How does a small antibody domain hold a surface that is greasy in the middle and charged around the edge? Oily side chains are needed for the centre and charged or polar ones for the rim, and a side chain of the wrong kind or size can spoil either. The target is FeoA, a bacterial protein associated with ferrous iron transport, and the binder is a nanobody. Every structure and every verdict below is computed, not measured in a laboratory, so nothing here is an experimental finding.

Target sequence: MIFRSRRAAKALAHHEHEIGCTSLCCAKSGQSLCVTRLCGGANECAKLRELGVREGALVTVLQHGTPILIRIDGARFGIGQSAAENVLCDVIG
Starting binder sequence: QVQLQESGGGLVQAGGSLRLSCAASGSISGIYFSTWYRQAPGKQREWVATMNSEGRTLYASSVEGRFTLSRDNAKNTVYLQMNSLKPEDTAVYYCNLLIGGVHYWGQGTQVTVSS

Residues are numbered sequentially along each chain as shown. On the target, the centre of the site includes Cys34, Leu58 and Ile92, while Glu16, Arg54, Glu55, Asp73 and Asp90 supply charge. In the starting model, the binder's Phe33, Trp47, Thr50 and Leu58 cover the greasy part. Its Asn52 hydrogen-bonds to the backbone of the target's Gly56, and its Glu54 and Arg56 form salt bridges with the target's Arg54 and Asp73. The starting binder is the first working design. Each mutant is compared with the working design of the moment.

## Mutant 1: Leu58Phe

Q: Would the Leu58Phe variant, changed in the second binding loop (CDR2), be predicted to bind the target less well than the working design?

A: Yes, less well, by a plain margin in the prediction. The binder's Leu58 rests against the target's own Leu58. With phenylalanine there, the model finds no dependable placement. The likely reason is size: a bulky ring may not fit where leucine does. Leu58 stays.

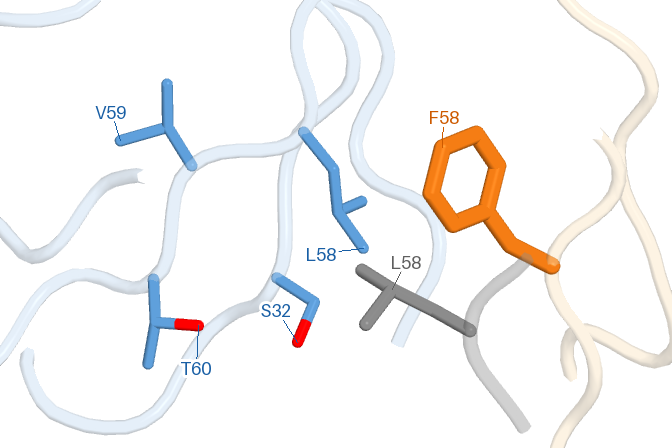
Leu58Phe in close-up, with the old side chain gray, the new one orange and the target's residues, including Leu58 and Val59, blue. These views use one predicted model apiece and draw its polar contacts as dashes; only those that persist from model to model count as bonds in the text.

## Mutant 2: Arg56Lys with Val102Arg

Q: Rate Arg56Lys (CDR2) plus Val102Arg (CDR3) as a modification to the binder's predicted binding.

A: Beneficial, most likely, and plainly so. Arg56 has a salt bridge with the target's Asp73; Lys56 keeps only faint contact with Asp73 and Leu58. Residue 102 has no steady target contact before or after. The contacts therefore don't explain the gain, and the two changes can't be separated. Both are carried forward.

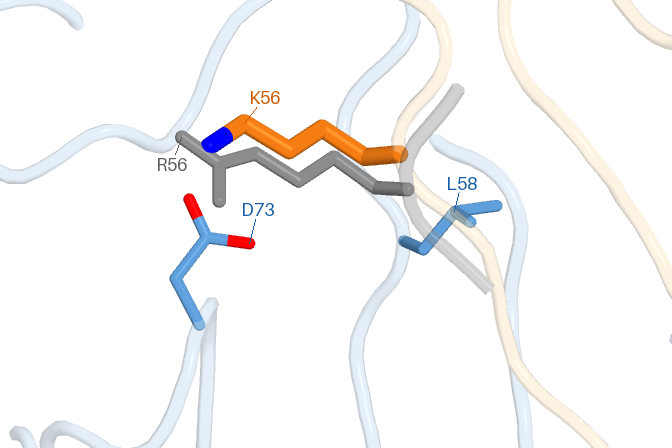
Arg56Lys in close-up, with the target's Leu58 and Asp73.

## Mutant 3: Thr50Ala with Lys56Arg

Q: Give me a call on Thr50Ala plus Lys56Arg, both in CDR2: keep, cut, or indifferent?

A: Cut; predicted binding worsens by a large margin. In the working design, Thr50 lies against the target's Ile92, and Lys56 grazes Leu58 and Asp73. In the mutant, neither new side chain has a position the model can vouch for. That leaves no contacts to reason from, and the pair doesn't show which change does the harm. Thr50 and Lys56 remain.

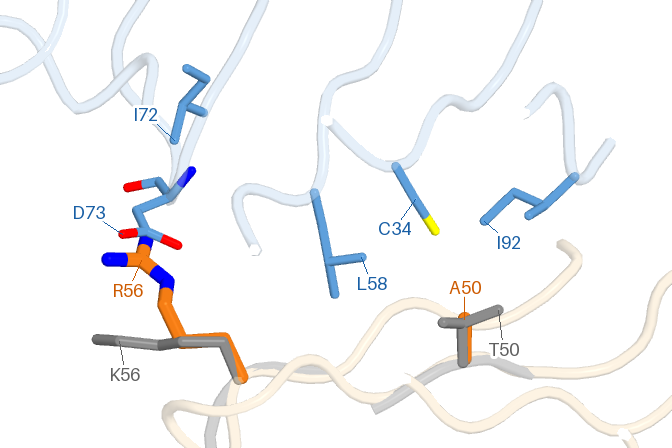
Lys56Arg and Thr50Ala, laid onto the earlier design's pose, near the target's Leu58, Asp73 and Ile92.

## Mutant 4: Ser34Met with Thr50Ala

Q: Would a variant with Ser34Met (CDR1) and Thr50Ala (CDR2) be predicted to bind the target less well than the working design?

A: No, it would bind much better, according to the prediction. Residue 34 has no steady target contact in either version, and Ala50 touches the target's Leu58 and Ile92 only lightly. The binder also shifts: Ile31 now meets the target's Glu55 and Leu98 meets Asp90, while Tyr37, His103 and Trp105 let go of Ile19. With gains and losses mixed, the contacts give no clear cause, and neither change earns sole credit. Both are carried forward.

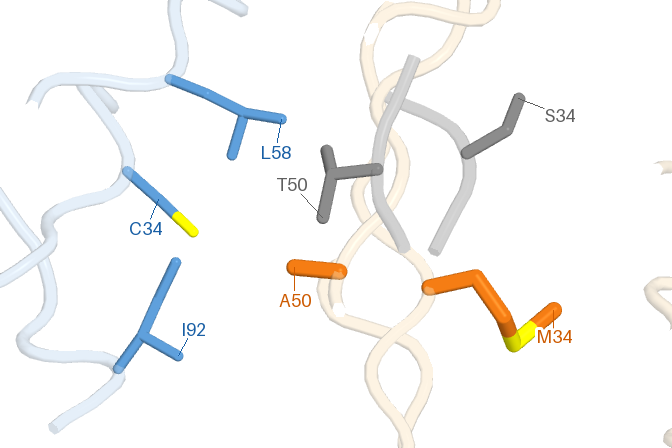
Thr50Ala and Ser34Met in close-up, with the target's Cys34, Leu58 and Ile92.

## Mutant 5: Phe33Asn with Gly101Asn

Q: Rate Phe33Asn (CDR1) plus Gly101Asn (CDR3) as a modification to the binder's predicted binding.

A: Harmful, most likely, and severely. Phe33 covers the target's Cys34, Gly56 and Leu58, whereas Gly101 has only a glancing contact with His17. Neither asparagine is placed reliably in the model. Polarity is a plausible culprit, since asparagine is a poor replacement for an oily ring beside Leu58, but the effect of Gly101Asn isn't isolated. The working design is unchanged.

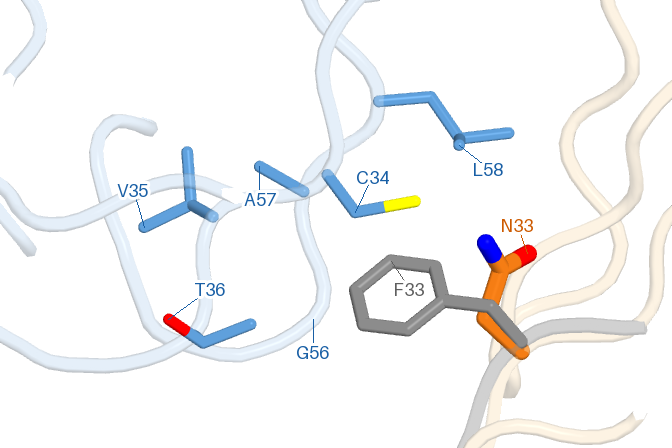
Phe33Asn, laid onto the earlier design's pose, near the target's Cys34, Gly56 and Leu58.

## Mutant 6: Ala50Ile with His103Arg

Q: Give me a call on Ala50Ile (CDR2) plus His103Arg (CDR3): keep, cut, or indifferent?

A: Indifferent; predicted binding is flat. Ile50 makes fuller contact with the target's Leu58 and Ile92 than Ala50 does. His103's hydrogen bond to Asp90 becomes a salt bridge from Arg103. Meanwhile the pose shifts and Trp105 leaves the target's Ala13. Contacts that look stronger on paper bring no predicted gain here. Ala50 and His103 stay.

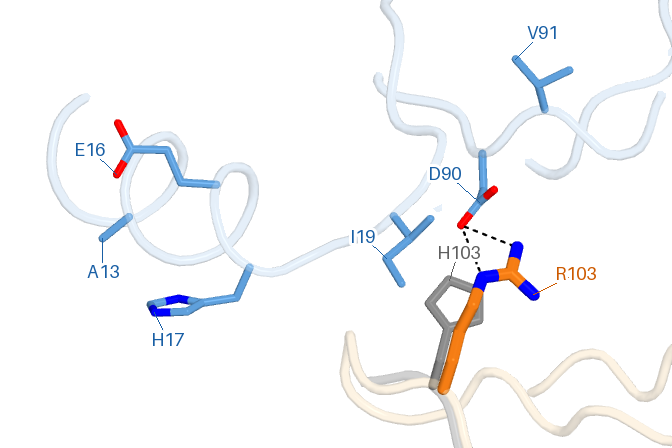
His103Arg in close-up, with the target's Glu16, Ile19 and Asp90.

## Mutant 7: Phe33Leu with Leu98Met

Q: Would a variant with Phe33Leu (CDR1) and Leu98Met (CDR3) be predicted to bind the target less well than the working design?

A: No, about as well, on the model's estimate. Leu33 keeps the contact with the target's Cys34 but trades Gly56 and Leu58 for Ile92. Met98 stays against Asp90, as Leu98 does. Ala50 gains contact with Ile92, and Trp105 loses Ala13. All the side chains exchanged are nonpolar, which may be why the pair is tolerated. The working design keeps Phe33 and Leu98.

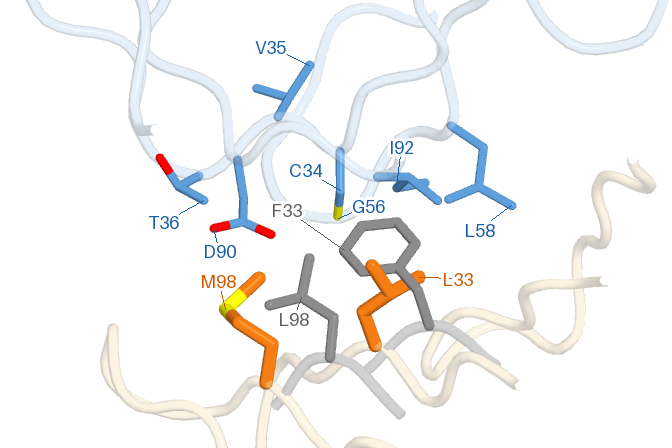
Phe33Leu and Leu98Met in close-up, with the target's Cys34, Leu58, Asp90 and Ile92.

## Mutant 8: Phe33Tyr with Lys56Arg

Q: Rate Phe33Tyr (CDR1) plus Lys56Arg (CDR2) as a modification to the binder's predicted binding.

A: Harmful, most likely, by a large margin. Tyr33 still meets the target's Cys34, adds Ile92 and hydrogen-bonds to Asp90, but leaves Gly56 and Leu58. Arg56 adds a salt bridge to the contact Lys56 already has with Asp73. The new polar contacts don't rescue the prediction, and the contacts alone don't show why or which change is responsible. Phe33 and Lys56 stay.

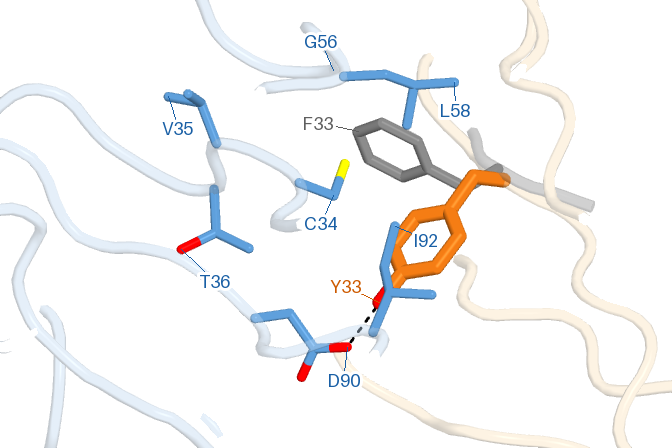
Phe33Tyr in close-up, with the target's Cys34, Leu58, Asp90 and Ile92.

## Mutant 9: Ala50Glu

Q: Give me a call on Ala50Glu in CDR2: keep, cut, or indifferent?

A: Cut; predicted binding worsens greatly. Ala50 sits lightly by the target's Leu58 and Ile92, and Glu50 has no position the model supports with confidence. This is a single change, so the loss belongs to it. The likely reason is charge: a carboxylate gains nothing from two greasy neighbours. Ala50 stays.

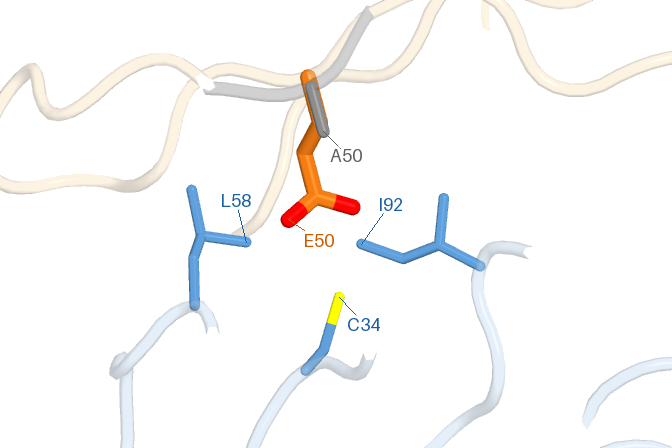
Ala50Glu, laid onto the earlier design's pose, near the target's Cys34, Leu58 and Ile92.

## Mutant 10: Ala50Ile

Q: Would the Ala50Ile variant, now without a partner change, be predicted to bind the target less well than the working design?

A: No, about as well, as far as the model can tell. Ile50 fills out the contact with the target's Leu58 and Ile92, while the pose shifts and Trp105 gives up Ala13. Isoleucine is nonpolar like alanine, which probably explains why it is tolerated, but its extra bulk buys nothing in the prediction. Ala50 stays.

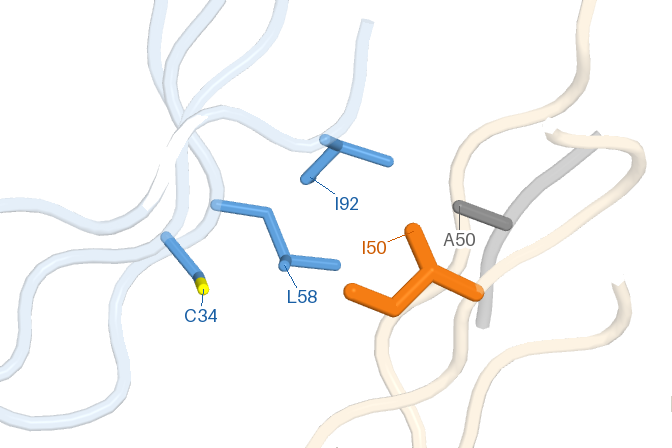
Ala50Ile in close-up, with the target's Cys34, Leu58 and Ile92.

## Mutant 11: Thr57Val

Q: Rate Thr57Val, in CDR2, as a modification to the binder's predicted binding.

A: Beneficial, most likely, by a plain margin. Residue 57 only brushes the target's Leu58, as threonine or as valine. Elsewhere, Ala50 settles against Ile92 and His103 against Ile19, while Trp105 loses Ala13. Valine's lower polarity may suit a place beside leucine, though so slight a contact makes that a tentative reading. Val57 is carried forward.

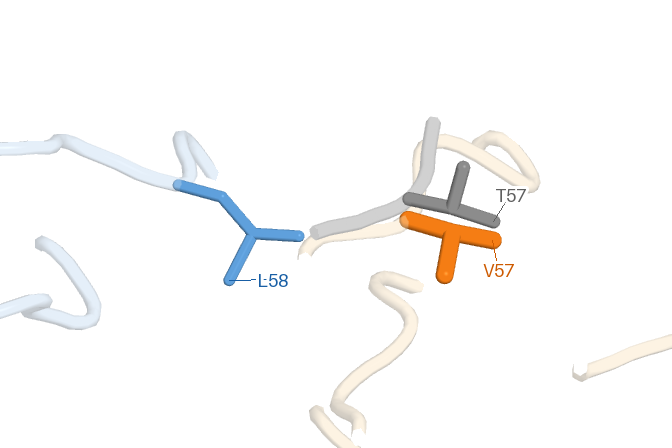
Thr57Val in close-up, with the target's Leu58.

## Mutant 12: Asn52Arg with Leu98Trp

Q: Give me a call on Asn52Arg (CDR2) plus Leu98Trp (CDR3): keep, cut, or indifferent?

A: Cut; predicted binding worsens by a large margin. Asn52 hydrogen-bonds to the backbone of the target's Gly56 and touches Leu58; Leu98 lies against Cys34 and Asp90. The model can't place either replacement with assurance. Both are much larger than the residues they replace, so crowding is a reasonable suspicion, though the blame can't be divided. Asn52 and Leu98 stay.

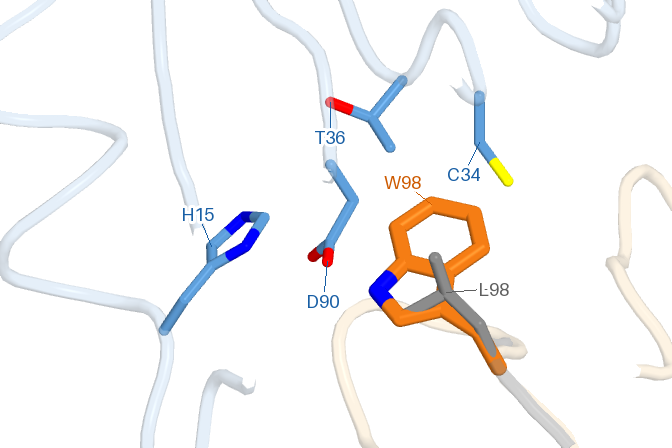
Leu98Trp, laid onto the earlier design's pose, near the target's His15, Cys34 and Asp90.

## Mutant 13: Ile31Asn with Lys56Ile

Q: Would a variant with Ile31Asn (CDR1) and Lys56Ile (CDR2) be predicted to bind the target less well than the working design?

A: Yes, less well, by a plain margin in the prediction. Ile31 leans on the target's Glu55; Asn31 hydrogen-bonds to that residue's backbone and also meets Gly56. Phe33 gains Ala57. Ile56, however, has only a faint touch on Leu58 and Asp73, where Lys56 has a firmer contact with Asp73. Losing a positive charge beside an aspartate may be the cost, but the pair leaves this unproven. Ile31 and Lys56 stay.

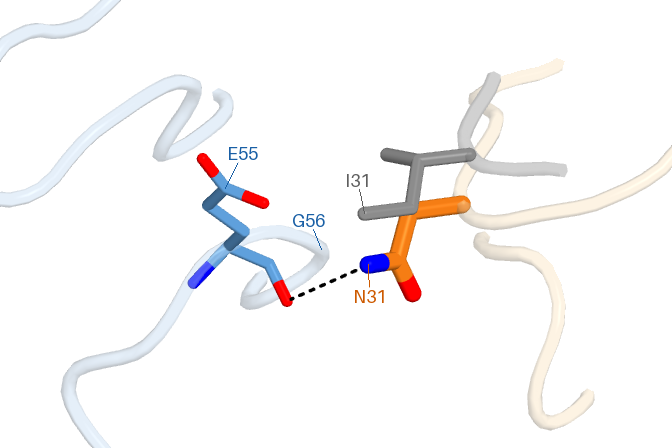
Ile31Asn in close-up, with the target's Glu55 and Gly56.

## Mutant 14: Ile31Lys with Leu58Glu

Q: Rate Ile31Lys (CDR1) plus Leu58Glu (CDR2) as a modification to the binder's predicted binding.

A: Harmful, most likely, and heavily so. Ile31 rests on the target's Glu55, and the binder's Leu58 on the target's Leu58. Neither charged replacement gets a reliable position. A glutamate facing a leucine is a likely source of trouble, but Ile31Lys isn't tested separately. The working design is unchanged.

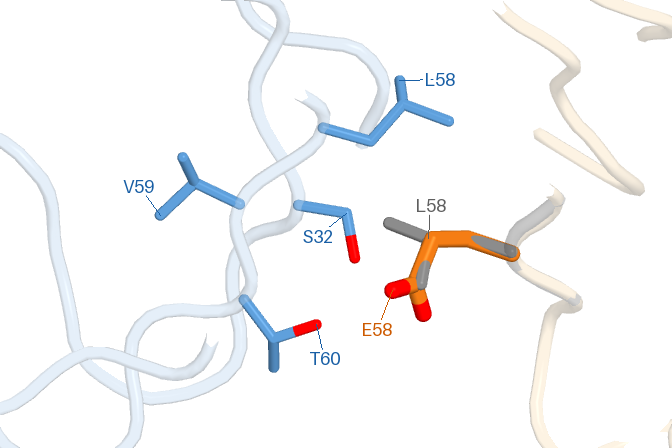
Leu58Glu, laid onto the earlier design's pose, near the target's Ser32, Leu58 and Val59.

## Mutant 15: Arg102Asn

Q: Give me a call on Arg102Asn in CDR3: keep, cut, or indifferent?

A: Indifferent; predicted binding is flat. In the working design, Arg102 forms a salt bridge with the target's Glu16. Asn102 has no steady target contact, and His103 also lets go of Ile19. Since the prediction hardly moves, this salt bridge at the rim seems to add little. Arg102 stays.

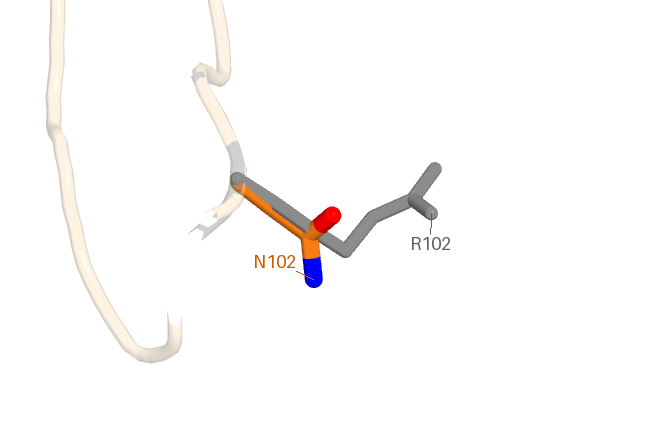
Arg102Asn, with the old binder laid onto the new pose and no target residue close enough to be drawn.

## Mutant 16: Leu98Lys

Q: Would the Leu98Lys variant, changed in CDR3, be predicted to bind the target less well than the working design?

A: Yes, much less well, in the model's judgement. Leu98 touches the target's Cys34 and Asp90. Lys98 forms a salt bridge with Asp90 but gives up Cys34. The pose shifts, and Phe33 leaves Gly56 and Leu58 for Asp90. The charge matches Asp90, yet it probably sits poorly in an otherwise greasy neighbourhood. Leu98 stays.

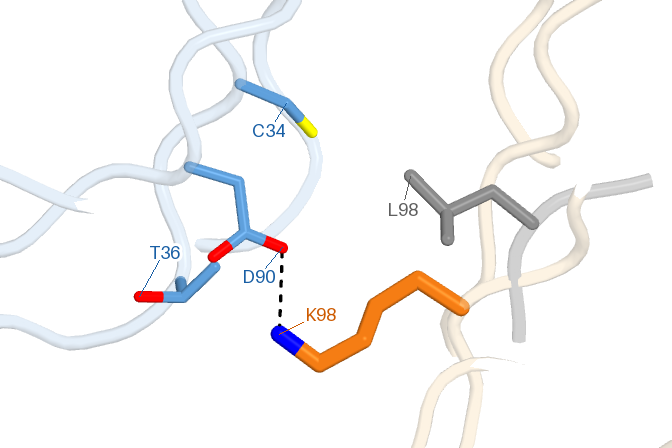
Leu98Lys in close-up, with the target's Cys34, Thr36 and Asp90.

## Mutant 17: Phe33Trp with Leu98Phe

Q: Rate Phe33Trp (CDR1) plus Leu98Phe (CDR3) as a modification to the binder's predicted binding.

A: Harmful, most likely, by a large margin. Phe33 covers the target's Cys34, Gly56 and Leu58, and Leu98 reaches Cys34 and Asp90. Neither larger ring is given a credible position. The new side chains are nonpolar enough for the site, so excess size is the likelier problem, shared in unknown proportion. Phe33 and Leu98 stay.

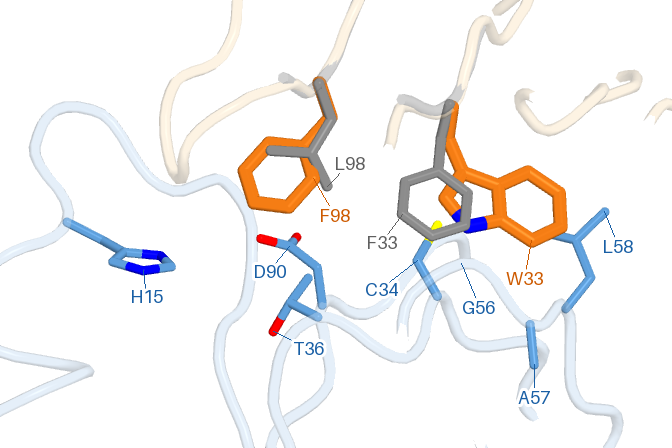
Phe33Trp and Leu98Phe, laid onto the earlier design's pose, near the target's Cys34, Leu58 and Asp90.

## Mutant 18: Phe33Leu with Asn52Leu

Q: Give me a call on Phe33Leu (CDR1) plus Asn52Leu (CDR2): keep, cut, or indifferent?

A: Cut; predicted binding worsens greatly. Asn52 hydrogen-bonds to the backbone of the target's Gly56, and leucine's side chain cannot. Neither new leucine is positioned with confidence. Phe33Leu is tolerated earlier alongside Leu98Met, so suspicion falls on Asn52Leu, though the working design has changed since then and the pair isn't separated. Phe33 and Asn52 stay.

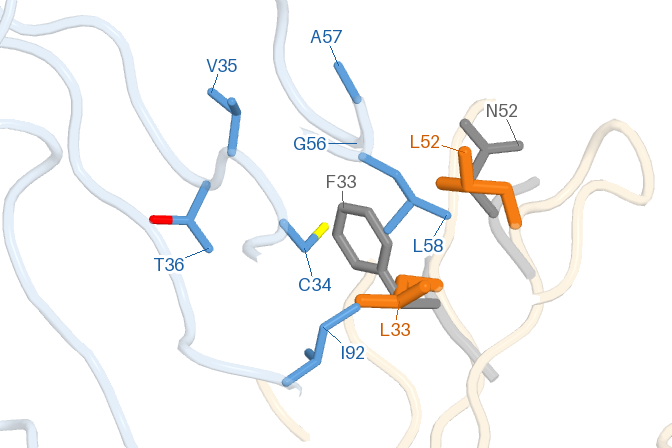
Phe33Leu and Asn52Leu in close-up, with the target's Cys34, Gly56, Leu58 and Ile92.

## Mutant 19: Leu58Ser with Arg102Phe

Q: Would a variant with Leu58Ser (CDR2) and Arg102Phe (CDR3) be predicted to bind the target less well than the working design?

A: Yes, much less well, the model predicts. Ser58 only skims the target's Ser32 and Leu58, where the binder's Leu58 makes a proper greasy contact. Phe102 loses the salt bridge with Glu16 and finds no steady replacement. Tyr37 loses its hydrogen bond to the backbone of Ile92, and Ala50 loses its contact with that residue. Serine is probably too small and polar here, but Arg102Phe may contribute. The working design stands.

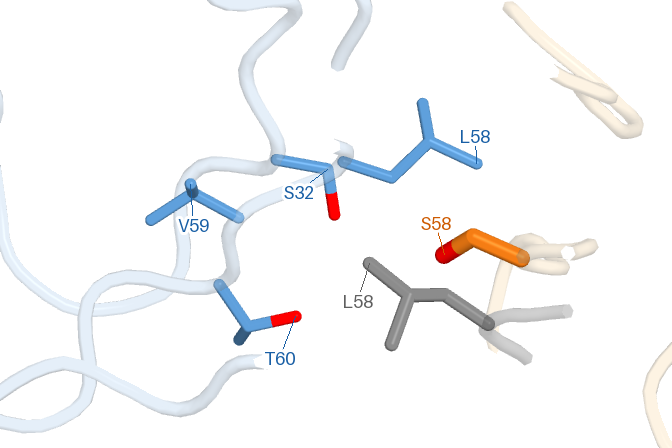
Leu58Ser in close-up, with the target's Ser32, Leu58 and Val59.

## The design that remains

The best design overall is the one reached with Thr57Val. It carries five changes from the start: Ser34Met, Thr50Ala, Arg56Lys, Thr57Val and Val102Arg. It is predicted to bind far better than the starting binder, and its modelled interface is confident.

Final binder sequence: QVQLQESGGGLVQAGGSLRLSCAASGSISGIYFMTWYRQAPGKQREWVAAMNSEGKVLYASSVEGRFTLSRDNAKNTVYLQMNSLKPEDTAVYYCNLLIGGRHYWGQGTQVTVSS

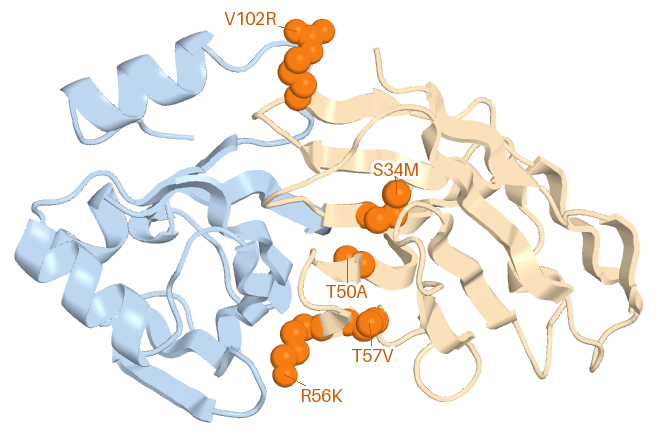
The whole final complex, with the target pale blue, the binder pale orange, and the side chains that differ from the start shown as orange spheres.

## What this target wants

Q: Which binder positions carry the interface, and what does each need?

A: The predictions favor a greasy core of fitted size. Leucine is the best choice tried at 58: phenylalanine alone is worse, and serine and glutamate fail in pairs. Position 98 wants a modest nonpolar side chain; lysine alone fails there, despite its salt bridge. Phenylalanine suits 33, where leucine is tolerated in one pair but not in another. Position 50 accepts alanine or isoleucine but not glutamate, and valine is favored at 57.

Around that core, Asn52 is worth keeping for its hydrogen bond to the backbone of the target's Gly56, although both replacements are tried only in pairs. Lysine looks best at 56, near Asp73, with the same reservation. Arg102 seems optional, since asparagine does about as well. Trp47 and Glu54 also make contacts in the model, but no mutant tests them.

What to avoid is charge pushed into the greasy centre, oversized rings where leucine fits, and the assumption that a new salt bridge must improve predicted binding.